The target was the lysozyme inhibitor LprI N-terminal domain-containing protein from Neisseria bacilliformis.

Target sequence: MSNPTSKTGTVLLFLFASANAFADAMPLEHTIRDACSDRHFAQVDVQACIKQNADRSETVWQNAQAQTIAKIKQWDEEQRYKDAALQKYAAAEQSFAAYRNRYCDWAASLGGGAIGTARTMRKNACIAEQNRTHAKQVQEIMKNWTF

Starting nanobody sequence: EVQLLESGGGEVQPGGSLRLSCAASGFTFKFYFMSWYRQAPGKQREWVSTIGLPGGTIYAESVKGRFTISRDNAKNTLYLQMSSLRAEDTAVYYCAATSFDGDGGDVTDEDGYDYWGQGTLVTVKP

All structures here were computed, so every effect on binding is a prediction rather than a measurement.

The first round tried Gly52→Ile in the nanobody's CDR2 (numbering is sequential along each chain). The glycine only grazed the target's Gln62 and Gln65. For this mutation, the predicted consequence was weaker binding than the starting baseline. The variant could not be placed reliably on the target, possibly because a branched side chain needed more room than the site offered.

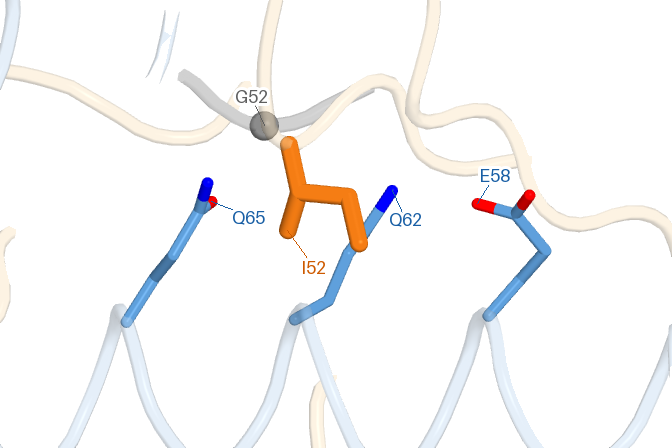
Gly52→Ile overlaid on the baseline pose, with the old residue in gray, the new one in orange, and target Glu58, Gln62 and Gln65 in blue. In every panel, a dashed line is a polar contact in that particular model; the text goes by what most predictions agree on, which may be fewer bonds.

Round two made Gly105→Trp in CDR3, where the glycine brushed target Asn63 and Ala66. Carrying it, the nanobody was predicted to bind less well than the baseline. No dependable binding geometry emerged. The loop may have relied on glycine's small size or backbone freedom.

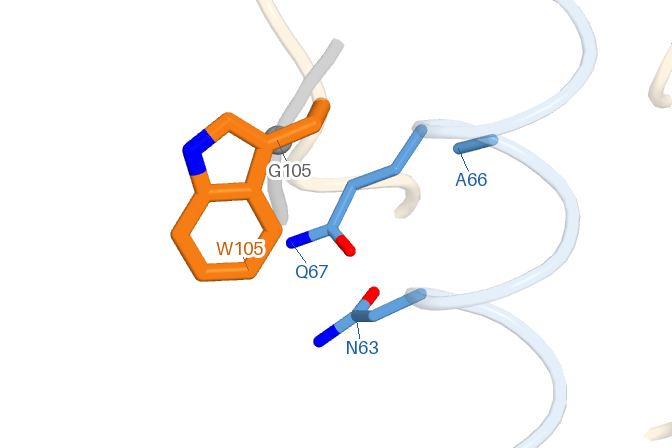
Gly105→Trp beside target Asn63, Ala66 and Gln67.

Next came Thr57→Ile, at a CDR2 residue in faint contact with target Glu58 and Gln62. Following this mutation, computed binding was reduced. The arrangement of the complex was uncertain, and threonine's sparse contacts did not explain the loss.

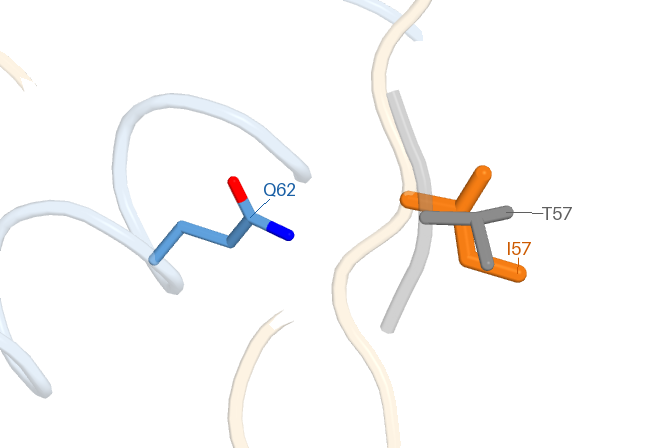
Thr57→Ile beside target Gln62.

Round four paired Phe33→Thr in CDR1 with Pro54→Ser in CDR2. The phenylalanine lay against target Gln62, Gln65, Ala66 and Ile69, and the proline against target Gln94. The predicted consequence was much weaker binding, and the model settled on no convincing complex. Removing a broad aromatic surface was a plausible cause, but the two mutations' effects could not be separated.

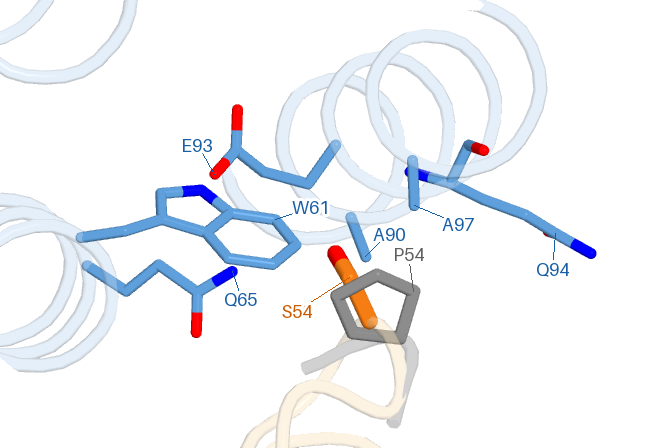
Pro54→Ser overlaid on the baseline pose, with target residues including Trp61, Glu93 and Gln94.

Round five tried Gly105→Asp, returning to the CDR3 glycine near target Asn63 and Ala66. With aspartate there, the nanobody fell below the baseline in predicted binding and had no reliable placement. Both a large aromatic and a small acid had now done worse, suggesting that glycine itself suited this loop.

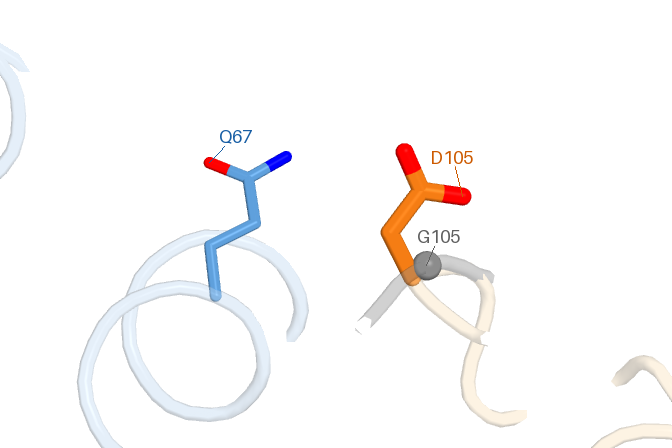
Gly105→Asp overlaid on the baseline pose, near target Gln67.

In round six, Asp101→Phe replaced a CDR3 residue that rested against target Lys73 and formed a salt bridge with it. After the swap, modelled binding was reduced. The phenylalanine's contacts could not be assigned with confidence, but an uncharged ring cannot form a salt bridge, so losing the charge pair probably contributed.

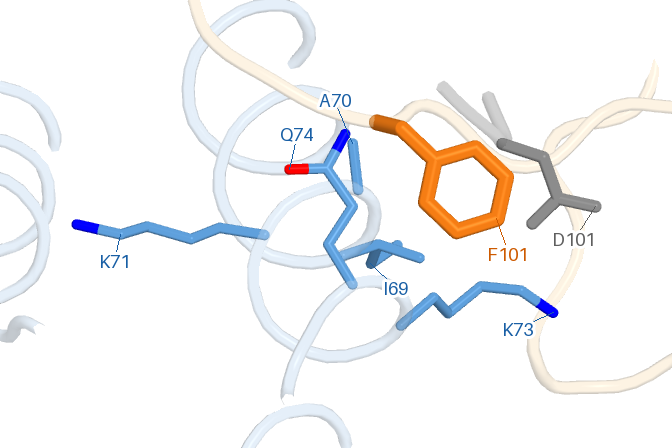
Asp101→Phe overlaid on the baseline pose, with target residues including Ala70, Lys73 and Gln74.

Round seven moved next door with Phe100→Tyr, adding a hydroxyl to a ring that sat on target Ala66. Here the consequence was a steep fall in predicted binding, with no trustworthy pose to inspect. One possibility was that the hydroxyl faced a nonpolar surface, where it would shed water without gaining a hydrogen-bond partner.

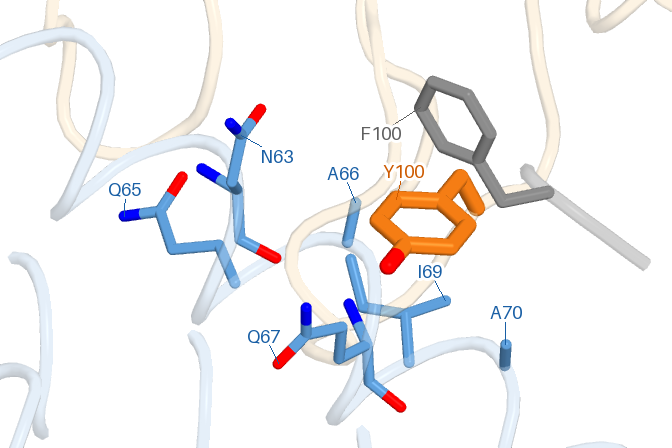
Phe100→Tyr overlaid on the baseline pose, with target residues including Ala66, Ile69 and Ala70.

Round eight combined Pro54→Gly with Phe100→Tyr, changing the residues that met target Gln94 and Ala66, respectively. Carrying both, the nanobody was expected to bind far worse than the baseline, which was still the starting design. Its position on the target was unresolved. Since tyrosine alone had caused a large drop, this said little about glycine at position 54.

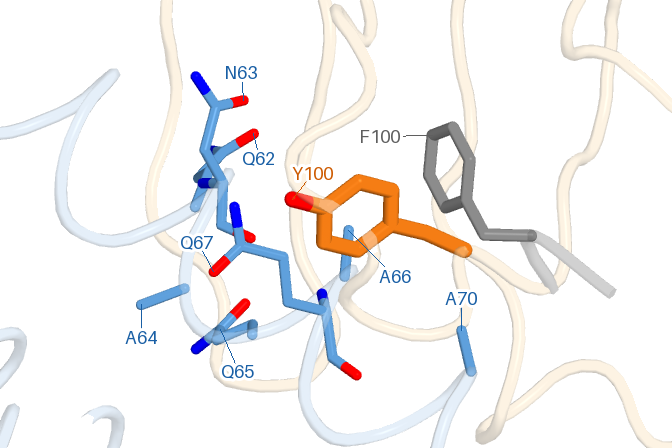
Phe100→Tyr from the double mutant, overlaid on the baseline pose, with target residues including Asn63, Ala66 and Ala70.

Round nine tested Ser99→Gly in CDR3, where the serine leaned on target Lys73 and hydrogen-bonded to it. Following this mutation, predicted binding was greatly enhanced, and the variant became the baseline. Gly99 hydrogen-bonded to the same lysine through the backbone, while the nanobody's Phe33 lost contact with target Ala66. Those changes alone did not account for so large a gain. Glycine may have allowed the loop a more comfortable shape against the target helix.

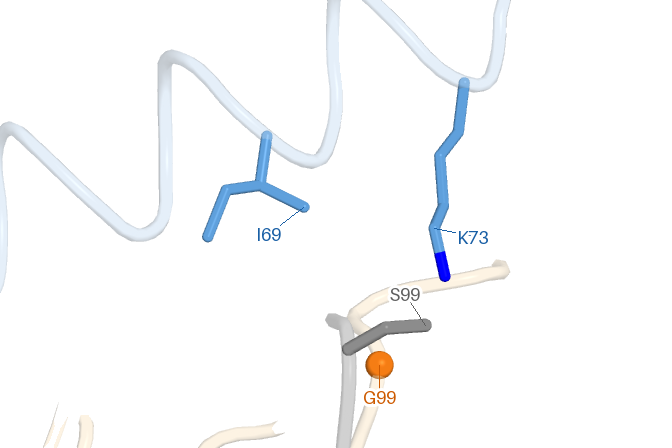
Ser99→Gly beside target Ile69 and Lys73.

On that Gly99 background, round ten introduced Pro54→Val at the CDR2 proline touching target Gln94. The predicted consequence was much stronger binding, so valine was carried forward too. It kept the contact with target Gln94 and also reached Trp61 and Glu93. Elsewhere, the nanobody's Phe31 parted from target Leu86, its Phe33 parted from target Ile69, and its Leu53 lost a backbone hydrogen bond to target Gln65. Valine's compact branch probably filled the space beside the tryptophan well enough to outweigh those losses, and releasing proline's backbone constraint may also have helped.

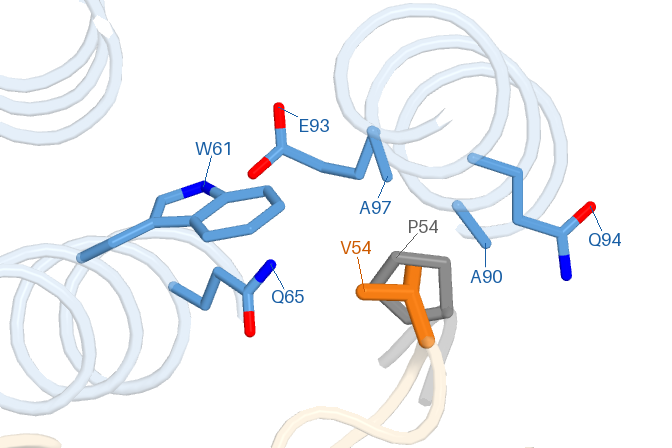
Pro54→Val among target residues including Trp61, Glu93 and Gln94.

Round eleven made Gly104→Thr, at a CDR3 residue that skimmed target Ala66, Gln67 and Ala70. Carrying threonine, the nanobody was predicted to bind far worse than the baseline. The new side chain found no lasting partner on the target. The nanobody's Phe100 lost target Ile69 and Ala70, and its Gly102 lost a backbone hydrogen bond to target Gln74, although its Leu53 picked up target Ile69. This pattern suggested that threonine distorted CDR3 and pulled its neighbours away from the helix.

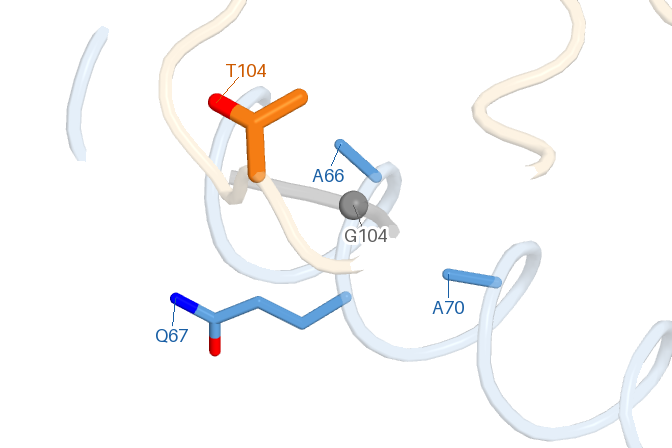
Gly104→Thr beside target Ala66, Gln67 and Ala70.

Round twelve brought Val54→Thr together with Phe100→Trp. In the baseline, the valine nestled against target Trp61, Glu93 and Gln94, and the phenylalanine covered target Ala66, Ile69 and Ala70. Following the pair, computed binding was enhanced, and both joined the baseline. Each new residue kept its predecessor's partners. The nanobody's Leu53 gained a backbone hydrogen bond to target Gln94, while its Gly102 lost the one to target Gln74. Threonine preserves valine's branched shape, and tryptophan may have covered the nonpolar patch more fully, but neither could be credited alone.

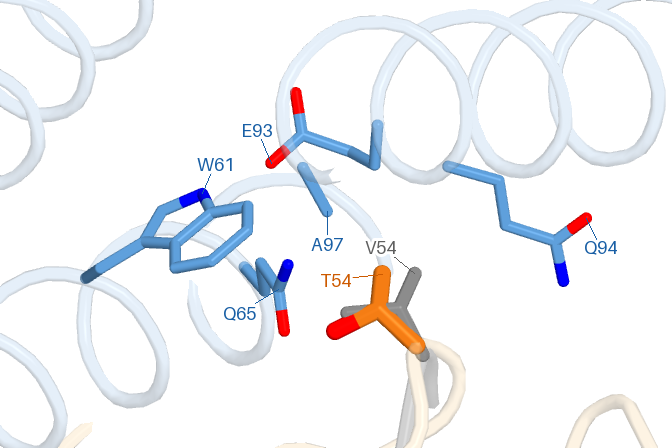
Val54→Thr among target residues including Trp61, Glu93 and Gln94.

Round thirteen tried Asp101→Glu, lengthening the acid that paired with target Lys73. The prediction for this mutation was that binding held about level, and the baseline kept aspartate. Glutamate maintained the salt bridge and added some packing against the lysine. Taken with the earlier phenylalanine, this suggested that charge mattered more here than exact length.

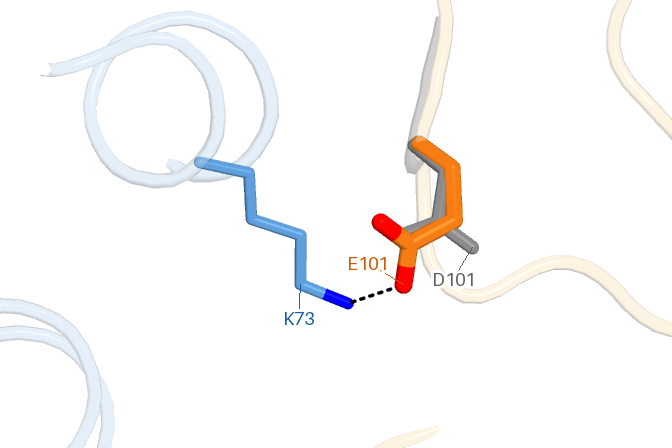
Asp101→Glu beside target Lys73.

In round fourteen, Val107→Leu altered a CDR3 residue that pressed on target Gln62 and made a backbone hydrogen bond to target Asn63. With leucine, the nanobody's expected binding fell far below the baseline's, and no reliable complex was obtained. Leucine is longer and branches farther from the backbone, so it may not have fitted where the main chain approached the target so closely.

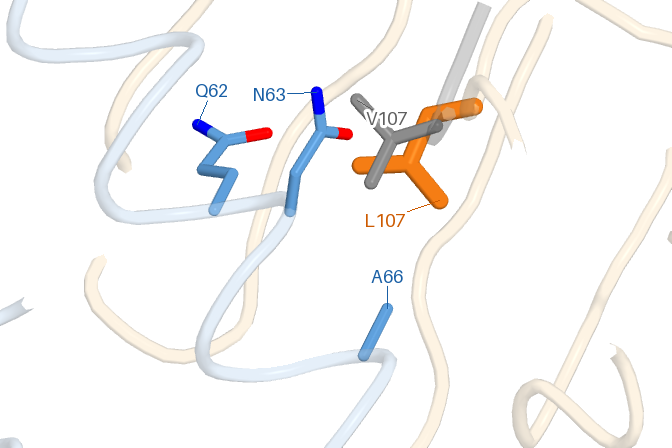
Val107→Leu beside target Gln62, Asn63 and Ala66.

Round fifteen tested Phe33→Ile in CDR1, where the ring now lay across target Gln62 and Gln65. After this mutation, predicted binding was sharply reduced. Isoleucine touched target Gln65 and Ala66 but no longer Gln62, and the nanobody's Leu53 traded target Ala90 for Gln65. Being hydrophobic was apparently not enough: a flat ring probably suited the two glutamines better, in keeping with the earlier double mutant that had threonine here.

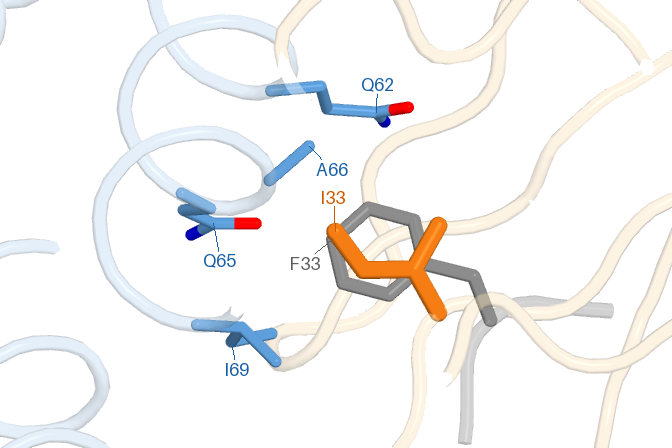
Phe33→Ile beside target Gln62, Gln65, Ala66 and Ile69.

Round sixteen made Ile58→Lys in CDR2, where the isoleucine rested on target Glu58 and Thr59. The predicted consequence was much weaker binding, and the lysine's contacts could not be established. A nearby glutamate does not guarantee a salt bridge, and the flexible, charged chain may simply have sacrificed isoleucine's snug packing.

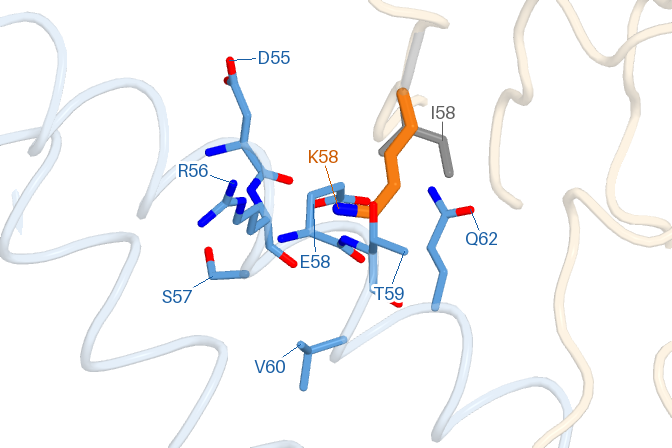
Ile58→Lys overlaid on the baseline pose, with target residues including Asp55, Glu58 and Thr59.

The best design of the series was the one from round twelve, which differed from the start by Pro54→Thr, Ser99→Gly and Phe100→Trp. It ranked far above the start in predicted binding, and its interface was modelled with confidence.

Final nanobody sequence: EVQLLESGGGEVQPGGSLRLSCAASGFTFKFYFMSWYRQAPGKQREWVSTIGLTGGTIYAESVKGRFTISRDNAKNTLYLQMSSLRAEDTAVYYCAATGWDGDGGDVTDEDGYDYWGQGTLVTVKP

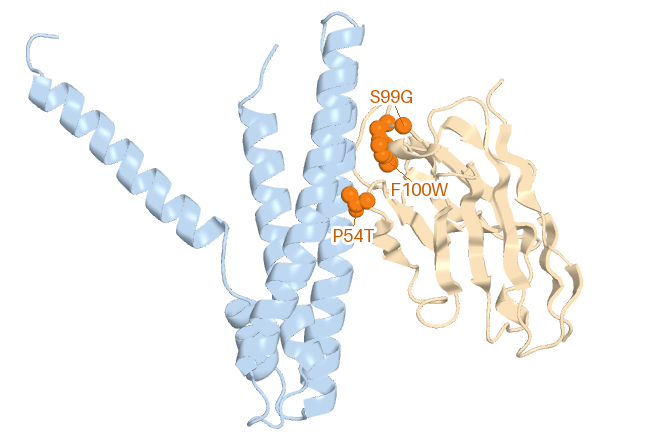
The whole final complex, with the target in pale blue, the nanobody in pale orange, and the side chains that differ from the start as orange spheres.

On this helical surface, the predictions favored aromatic rings supported by compact, branched side chains. The nanobody's Phe33 lay over target Gln62 and Gln65, and its Trp100, like phenylalanine before it, covered target Ala66, Ile69 and Ala70. Valine or threonine at nanobody position 54 suited target Trp61, Glu93 and Gln94, while isoleucine at 58 and valine at 107 were best retained. Target Lys73 was best served by glycine at nanobody position 99 and either acid at 101. The nanobody's Phe31, Leu53 and Gly56 also made contacts, and its Lys64 formed a salt bridge with target Asp55, though none of these was varied.

The predictions argued against the side chains tried in place of the nanobody's glycines at 52, 104 and 105, and against isoleucine at 33 or 57, lysine at 58, tyrosine at 100, phenylalanine at 101 and leucine at 107. Above all, they favored keeping those loop glycines, the aromatic contacts and an acid facing target Lys73, without treating a light contact as spare room to fill.